Antibody Fv variants against a Cupriavidus BON domain protein

The target is a BON domain-containing protein from Cupriavidus: MMQTEIQASTWTSPDEEDELLRERIGTCIAEACGGDMPDGVAVHVVDRQVTITGRVEDSDLSRRIAQAAATPPGILGVTNLLVTRVPSQAQGS

The starting Fv, numbered sequentially along each chain, is: VH: QVQLQESGPGLVKPSQTLSLTCSFSGFSLDNKKIQVGWIRQPSGKGLEWLAYILFDDGKRYNPSLKSRLTISKDTSKNQVSLKITSVTAADTAVYFCARLKGGASDYWGQGTLVTVSS VL: DIQMTQSTSSLSASVGDRVTITCRASQRLYNVLAWYQQKPGKAVKLLIYYASRLQSGVPSRFSGSGSGTDYTLTISSLQQEDFATYFCQQVYRRPFTFGQGTKLEIK

Computed backbone of the complex, before any changes:
């Protein structure tokens, strides 16, 4: 029985840790968005810092995605770079 | 205002250890969104990322050089240091210190030339 | 390691020209890419991050675009102070590799 051997495979590299975290973030976003990741939304993770890019319909959805992305433990920050289809300035007001 | 400045020996003999220090101001390494690292440029060649250090003392090294590199920080002095052991002529370069934010190097020092020569 | 290729090493242009510099990655970057300007004797300057976001203090004539493996930096109307060397860098996966640079010279 190999019960006391410390295995190198139990130590996750920084790149593997970031990829596992990216997957968990994707799951959290999907759950917050009705079960699926919104089309055109991408998540990038480096050193537990999260960046979200893409295009969404409105600012409420953008905010919900960013909030969901911060849910997993170990996140050190979220940079929300989502662009919304709803214009930022009023037309004809 | 963010500033970084490198200091180094100028000339190092082959097989010796090259030691560099980055002194910076206008930000703190306690900020978990920021890292400080080192990039070099041999004469007439491209830029090569070397290493950076995180707020929690996490260290990241270019794998091609990892066995020879040591990065460290002194947060109270706003300094980050790099050592390169067993230098050769291939280590002759301008060495830059830079602040990393979101993966990009948003502020750079002016660079310091290090020549490895007998 | 992800290789970054800037196929044009030197490019001649005149003040007022529209200039495009290209960068290709050996695998998808998901827009996690930066552009830098280097002039002799000066600190390197970040221009663009996340492929298309303009760094604070950078003139609006600079823009970035692209996706997947192909990315571009555009200067819409070249100014005298824009003659420099331009580098792309992927920051998607360590080691964060740079392109070899494109030197923009006066025609």
């Amino acid at each position: 029985m190999m019960q006391t051997e410390i295995q190198a495979s139990t130590w996750t590299s920084p790149d593997e840790e970031d990829e596992l975290l990216r997957e968990r973030i994707g799951t959290c976003i999907a759950e917050a968005c009705g079960g699926d990741m919104p089309d055109g939304v991408a998540v990038h993770v480096v050193d537990r810092q999260v960046t979200i890019t893409g295009r969404v319909e409105d600012s409420d959805l953008s905010r919900r995605i960013a909030q969901a992305a911060a849910t997993p433990p170990g996140i050190l920050g979220v940079t929300n770079l989502l662009v919304t289809r709803v214009p930022s300035q009023a037309q004809g007001s | 205002q963010v500033q970084l400045q490198e200091s180094g020996p100028g000339l190092v003999k082959p097989s010796q250890t090259l030691s560099l220090t980055c002194s910076f101001s206008g930000f703190s390494l306690d900020n978990k969104k920021i890292q400080v690292g080192w990039i070099r440029q041999p004469s007439g060649k491209g830029l090569e990322w070397l290493a950076y250090i995180l707020f929690d003392d996490g260290k990241r090294y270019n794998p091609s050089l990892k066995s020879r590199l040591t990065i460290s920080k002194d947060t109270s002095k706003n300094q980050v240091s790099l050592k390169i052991t067993s230098v050769t002529a291939a280590d002759t370069a301008v060495y830059f210190c830079a602040r990393l934010k979101g993966g990009a190097s948003d502020y750079w020092g002016q660079g310091t030339l290090v020549t490895v020569s007998s | 390691d992800i290789q970054m290729t800037q196929s044009t090493s030197s490019l001649s242009a005149s003040v007022g020209d529209r200039v495009t510099i290209t960068c290709r990655a050996s695998q998808r970057l998901y827009n996690v890419l930066a552009w830098y300007q280097q002039k002799p004797g000066k600190a390197v300057k970040l221009l663009i991050y996340y492929a298309s976001r303009l760094q604070s203090g950078v003139p609006s004539r600079f823009s970035g675009s692209g996706s997947g493996t192909d990315y571009t930096l555009t200067i819409s109307s070249l100014q005298q102070e824009d003659f420099a060397t331009y580098f792309c860098q992927q920051v998607y996966r360590r080691p964060f590799t740079f392109g070899q640079g494109t030197k923009l010279e006066i025609k």

All structures here, and all gains and losses in binding, are computed rather than measured.

Round 1 changes VH Lys32 to Asn and VH Tyr52 to Phe, for a predicted loss against the starting design, which remains the reference. Asn32 keeps the backbone hydrogen bond to target Gln49 and the contact with target Leu76. Tyr52 rests against target Asp47 and hydrogen-bonds to it, whereas Phe does neither, so the missing hydroxyl is the likelier cause.

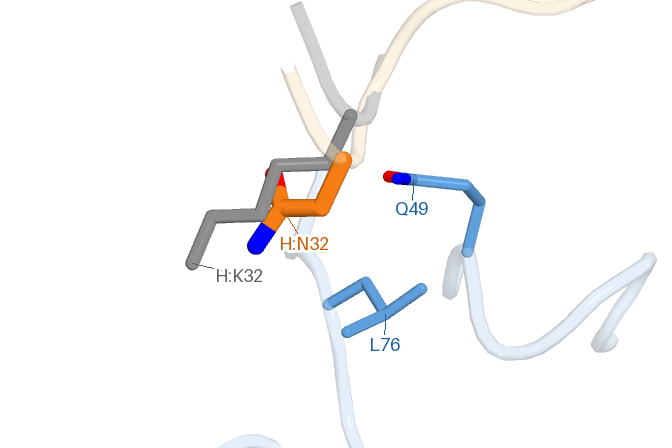
VH Lys32 to Asn beside target Gln49 and Leu76, with the old side chain gray, the new one orange and target residues blue. The close-ups each come from a single predicted structure, whose polar contacts are dashed; some don't hold up in repeat predictions, and the text doesn't count them.

Round 2 takes VH Asp56 to Asn and VH Arg60 to Gln. The predicted loss is large. In the reference, Asp56 forms a salt bridge with target Arg48, while Arg60 pairs with target Asp47 and lies against target Pro14. The variant cannot be placed reliably, plausibly because neutral amides cannot replace these complementary charges.

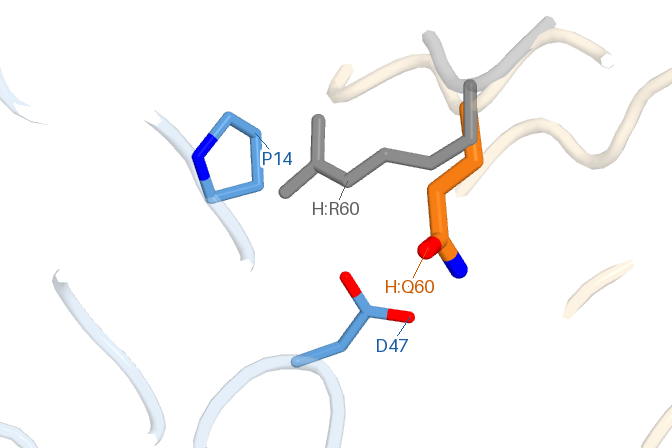
VH Arg60 to Gln, overlaid on the reference pose, with target Pro14 and Asp47.

Round 3, VH Ser105 to Ala with VL Arg53 to Phe, gives a predicted gain and becomes the reference. Phe53 stays against target Leu81 but gives up arginine's hydrogen bond to that residue's backbone. Position 105 has no stable target contact before or after. Elsewhere, VL Arg93 gains a salt bridge to target Glu19. That bridge or the nonpolar pairing with leucine may help, but neither substitution can be credited alone.

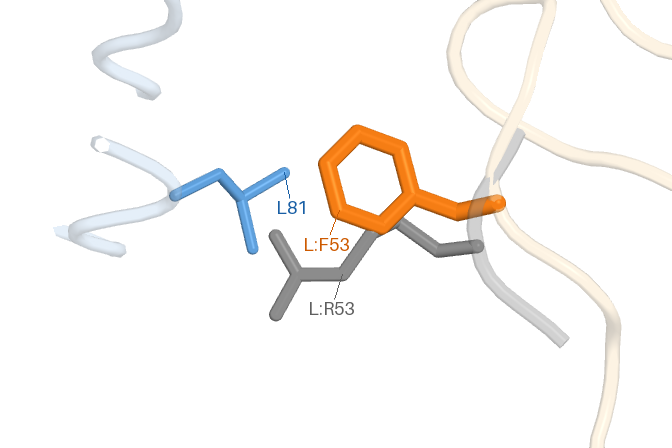
VL Arg53 to Phe beside target Leu81.

In round 4, VL Tyr50 to Ser and VL Arg93 to Tyr bring a predicted loss. Tyr50 covers target Thr51, Thr53 and Leu81 and hydrogen-bonds to target His44 and Thr51; the small serine only grazes Thr51 and Leu81. Tyr93 meets target Asp15 but forfeits the bridge to target Glu19. Reduced packing and the missing charge may both contribute.

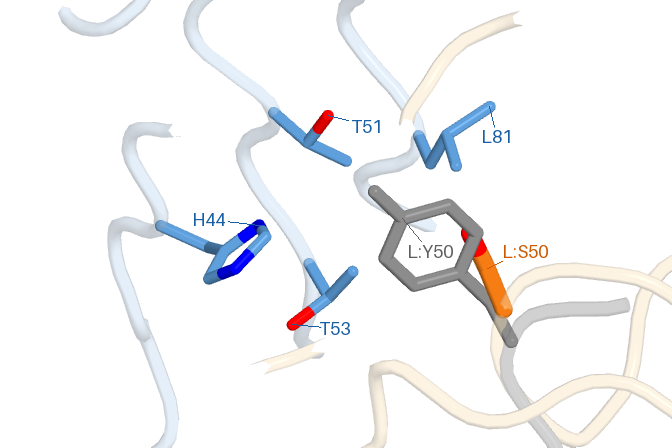
VL Tyr50 to Ser with target His44, Thr51, Thr53 and Leu81.

Round 5 pairs VL Tyr50 to Ile with VL Val91 to Ala, and a loss is predicted. Ile50 retains target Thr51 and Leu81 but loses target Thr53 and tyrosine's hydrogen bonds. Ala91 preserves the backbone hydrogen bond to target His44. A branched side chain at position 50 probably covers this strand surface less well than a flat ring.

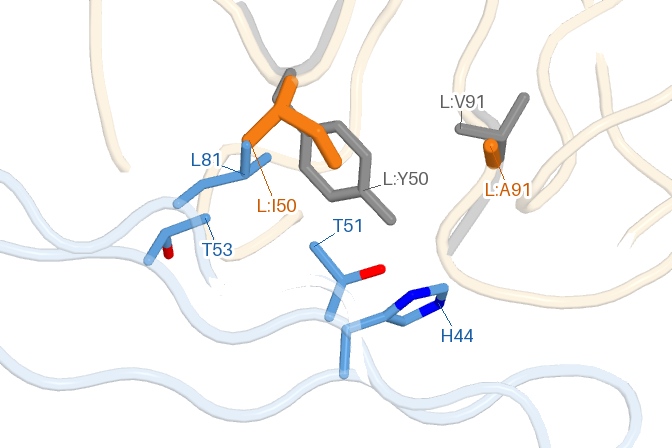
VL Tyr50 to Ile and VL Val91 to Ala with target His44, Thr51, Thr53 and Leu81.

Round 6 combines VH Leu54 to Tyr, VH Arg60 to Asn and VL Phe53 to Val, producing a large predicted loss. In the reference, Leu54 and Arg60 both engage target Asp47, and Phe53 touches target Leu81. No dependable model of the new complex emerges. As in round 2, removal of the arginine is a suspect, though it is not isolated.

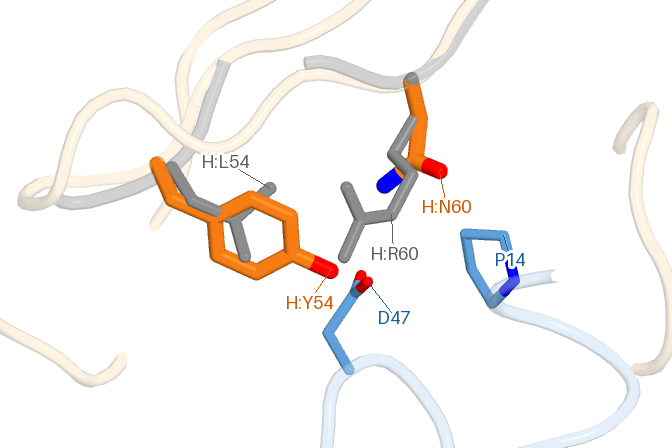
VH Leu54 to Tyr and VH Arg60 to Asn, overlaid on the reference pose, with target Pro14 and Asp47.

Round 7 makes VH Lys32 to Val, VL Tyr50 to Ser and VL Arg94 to Lys. The result is a predicted loss. Val32 keeps the backbone bond to target Gln49, but Ser50 again surrenders nearly all of tyrosine's contacts. Arg94 bridges target Asp15, Asp18 and Asp47, while lysine misses Asp18, perhaps because its compact charged tip spans less than a guanidinium group.

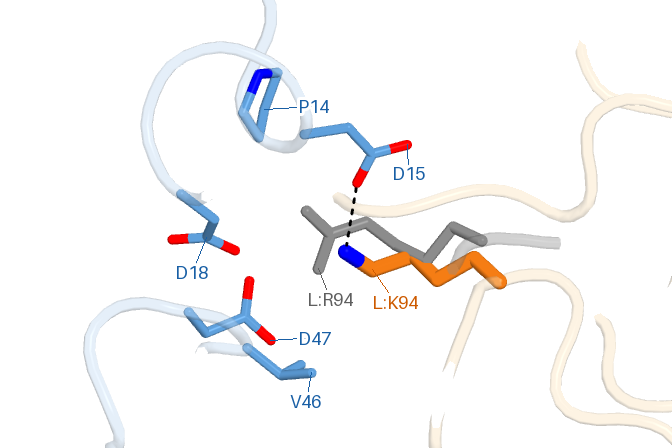
VL Arg94 to Lys with target Pro14, Asp15, Asp18, Val46 and Asp47.

Round 8, VH Tyr52 to Ile with VL Phe96 to Tyr, ends in a large predicted loss. Ile52 touches target Asp47 without hydrogen-bonding to it. Tyr96 supplies such a bond and sits more firmly on target Val46, but the Fv shifts. The backbone bonds from VL Val91 and Tyr92 to target His44 disappear, and VH Arg60 approaches the like charge of target Arg48. These disruptions appear to outweigh the new contacts.

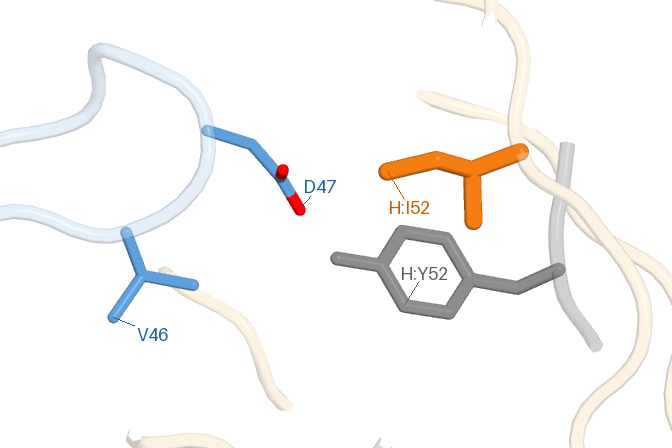
VH Tyr52 to Ile beside target Val46 and Asp47.

Round 9 introduces VH Lys32 to Tyr, VL Phe53 to Arg and VL Tyr92 to Ser. Predicted binding is about unchanged, and the reference stays. Tyr32 adds packing against target Gln49, Leu76 and Gly77, plus a hydrogen bond to the Leu76 backbone. Meanwhile Arg53 only brushes target Leu81, Ser92 holds target His44 by its backbone alone, and VL Tyr50 and Val91 lose their hydrogen bonds. The effects may cancel.

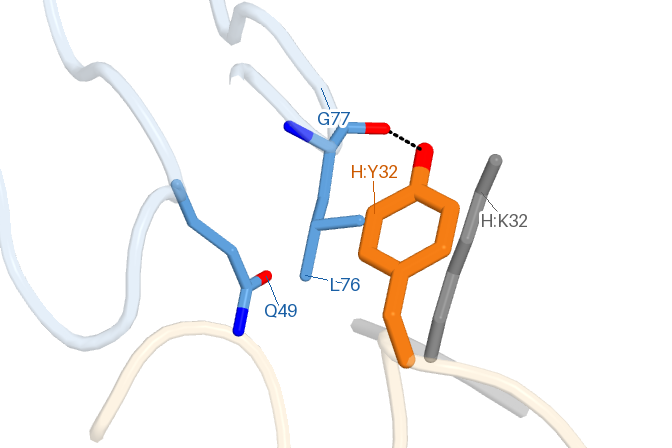
VH Lys32 to Tyr with target Gln49, Leu76 and Gly77.

In round 10, VH Tyr52 to His and VL Phe53 to Ile yield a predicted loss. Histidine keeps the hydrogen bond to target Asp47 but not the packing, and Ile53 scarcely reaches target Leu81. Looser contact at either site could account for the result.

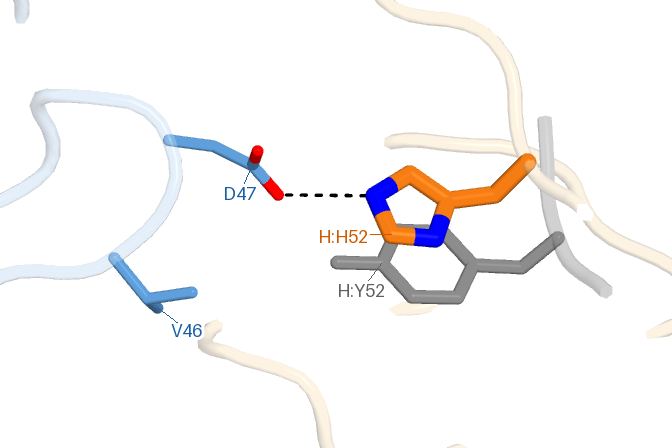
VH Tyr52 to His beside target Val46 and Asp47.

Round 11 changes VH Tyr52 to Val and VL Arg93 to Glu, for a predicted loss. Valine cannot hydrogen-bond through its side chain and hardly touches target Asp47. Glu93 loses the bridge to target Glu19 and finds no steady partner, as expected for an acid near an acidic helix.

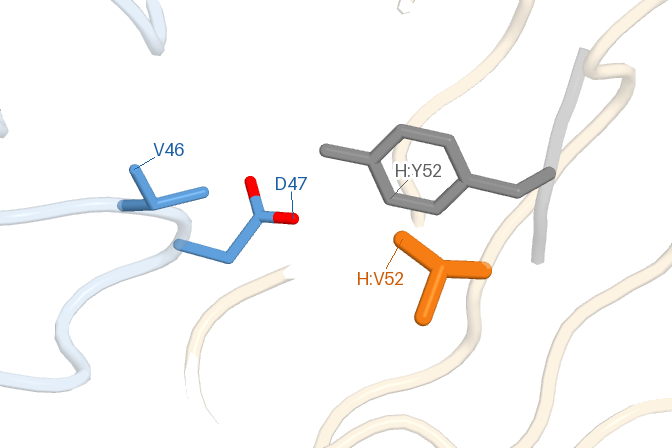
VH Tyr52 to Val beside target Val46 and Asp47.

Round 12 takes VL Val32 to Ala and VL Phe53 to Asn. A gain is predicted, and both pass into the reference. Ala32 still contacts target His44, and Asn53 still contacts target Leu81, where the framework residue VL Tyr49 now joins it. The smaller side chains may let Tyr49 settle there. Position 53 evidently need not be aromatic.

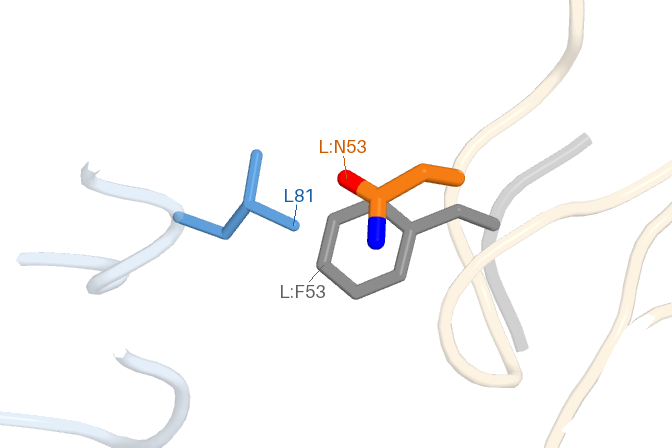
VL Phe53 to Asn beside target Leu81.

Round 13, with VH Phe55 to Leu, VL Tyr50 to Phe and VL Tyr92 to Met, leaves predicted binding about level and is not carried forward. Leu55 lets go of target Leu76, and Met92 loses the backbone bond and close packing at target His44. Phe50 lacks tyrosine's hydrogen bonds yet still covers target His44, Thr51, Thr53 and Leu81, suggesting that the ring matters more than the hydroxyl here.

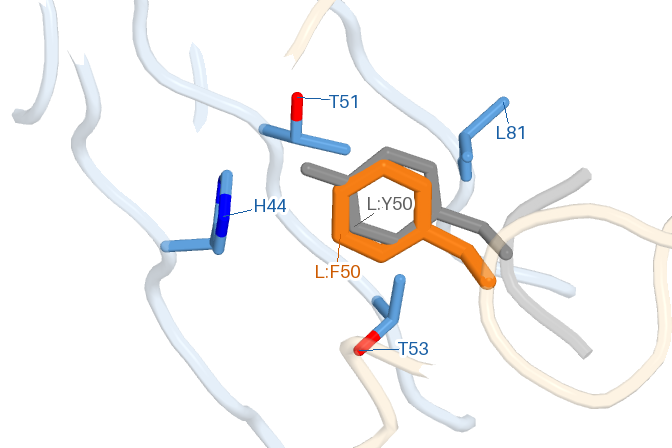
VL Tyr50 to Phe with target His44, Thr51, Thr53 and Leu81.

Round 14 pairs VH Lys32 to Leu with VH Arg60 to Tyr, and a large predicted loss follows. The variant's placement is too uncertain to read contacts from. Earlier replacements of Lys32 keep its backbone bond to target Gln49, so the more probable cause is removing the charge that Arg60 offers target Asp47.

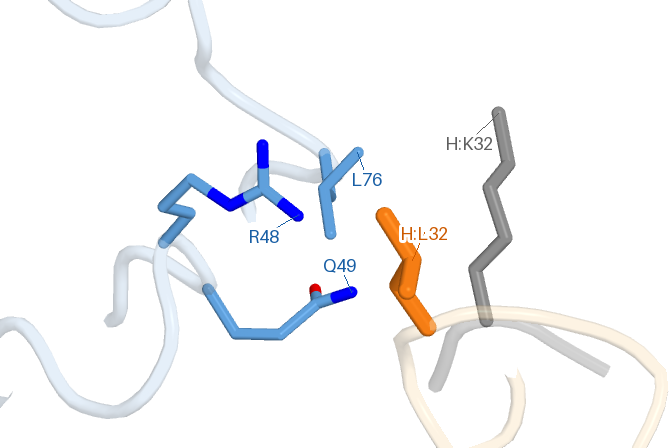
VH Lys32 to Leu, overlaid on the reference pose, with target Arg48, Gln49 and Leu76.

In round 15, VH Leu54 to Phe and VL Arg94 to Ser give a large predicted loss. Phe54 keeps target Asp47 and adds target Leu76, but Ser94 abandons the salt bridges to target Asp15, Asp18 and Asp47. The Fv moves on the target, consistent with Arg94 acting as an anchor.

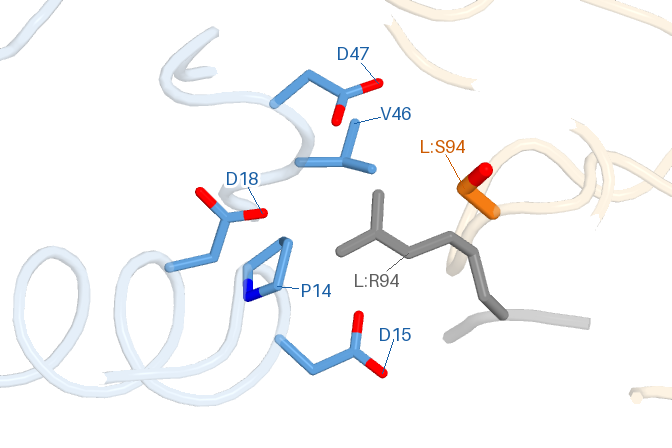
VL Arg94 to Ser with target Pro14, Asp15, Asp18, Val46 and Asp47.

Round 16 combines VH Asn31 to Asp, VH Gly103 to Pro and VL Tyr50 to Phe. This is a predicted gain and the new reference. Pro103 rests on target Val46, where glycine has no stable contact, and may also stiffen CDR-H3. Position 31 has no steady contact either way. Phe50 keeps the ring's packing without the hydrogen bonds, while VL Ala32 and Tyr92 release target His44. Proline is a plausible source of the gain, but it is not tested alone.

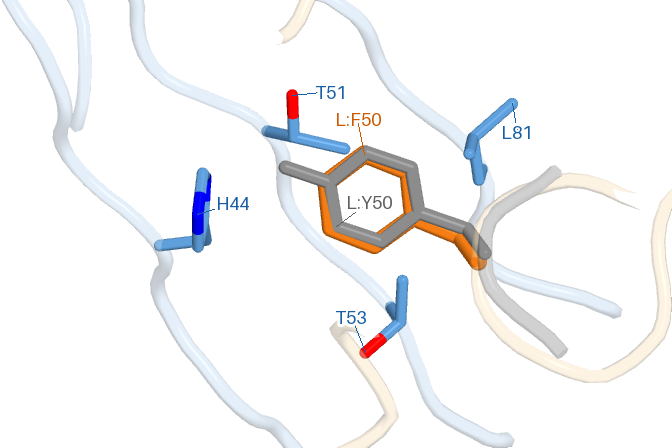
VL Tyr50 to Phe among target His44, Thr51, Thr53 and Leu81.

The round 16 design is the best overall, with a large predicted gain over the start. It carries VH Asp31, Pro103 and Ala105, and VL Ala32, Phe50 and Asn53.

Its sequence is: VH: QVQLQESGPGLVKPSQTLSLTCSFSGFSLDDKKIQVGWIRQPSGKGLEWLAYILFDDGKRYNPSLKSRLTISKDTSKNQVSLKITSVTAADTAVYFCARLKGPAADYWGQGTLVTVSS VL: DIQMTQSTSSLSASVGDRVTITCRASQRLYNALAWYQQKPGKAVKLLIYFASNLQSGVPSRFSGSGSGTDYTLTISSLQQEDFATYFCQQVYRRPFTFGQGTKLEIK

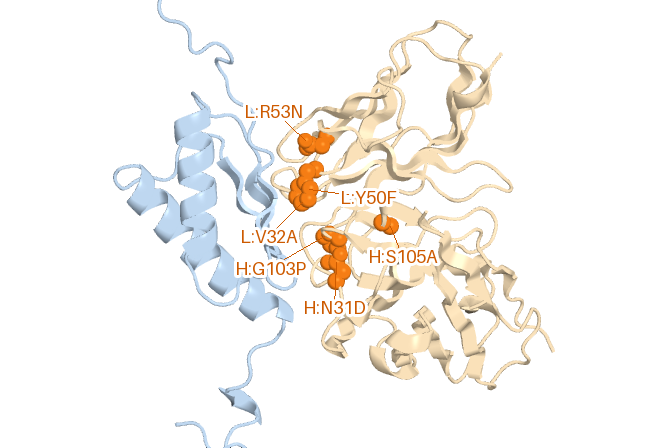
The whole final complex, with the target pale blue, the Fv pale orange and side chains that differ from the start as orange spheres.

The predictions favor a binder that meets the target's acidic helix and Asp47 loop with arginines: VH Arg60 at target Asp47, VL Arg94 among target Asp15, Asp18 and Asp47, and VL Arg93 at target Glu19. VH Asp56 complements target Arg48, and VH position 52 does best with tyrosine, which offers target Asp47 both packing and a hydrogen bond.

Across the target's strands and Leu81, they favor an aromatic ring at VL position 50, with or without a hydroxyl. The best design also sets VH Pro103 against target Val46 and VL Asn53 and Tyr49 against target Leu81. VH position 32 bonds through its backbone and appears less demanding. Because substitutions come in groups, these preferences are inferences, but they argue against removing the arginines, replacing VH Tyr52, or trading the ring at VL position 50 for a small or branched side chain.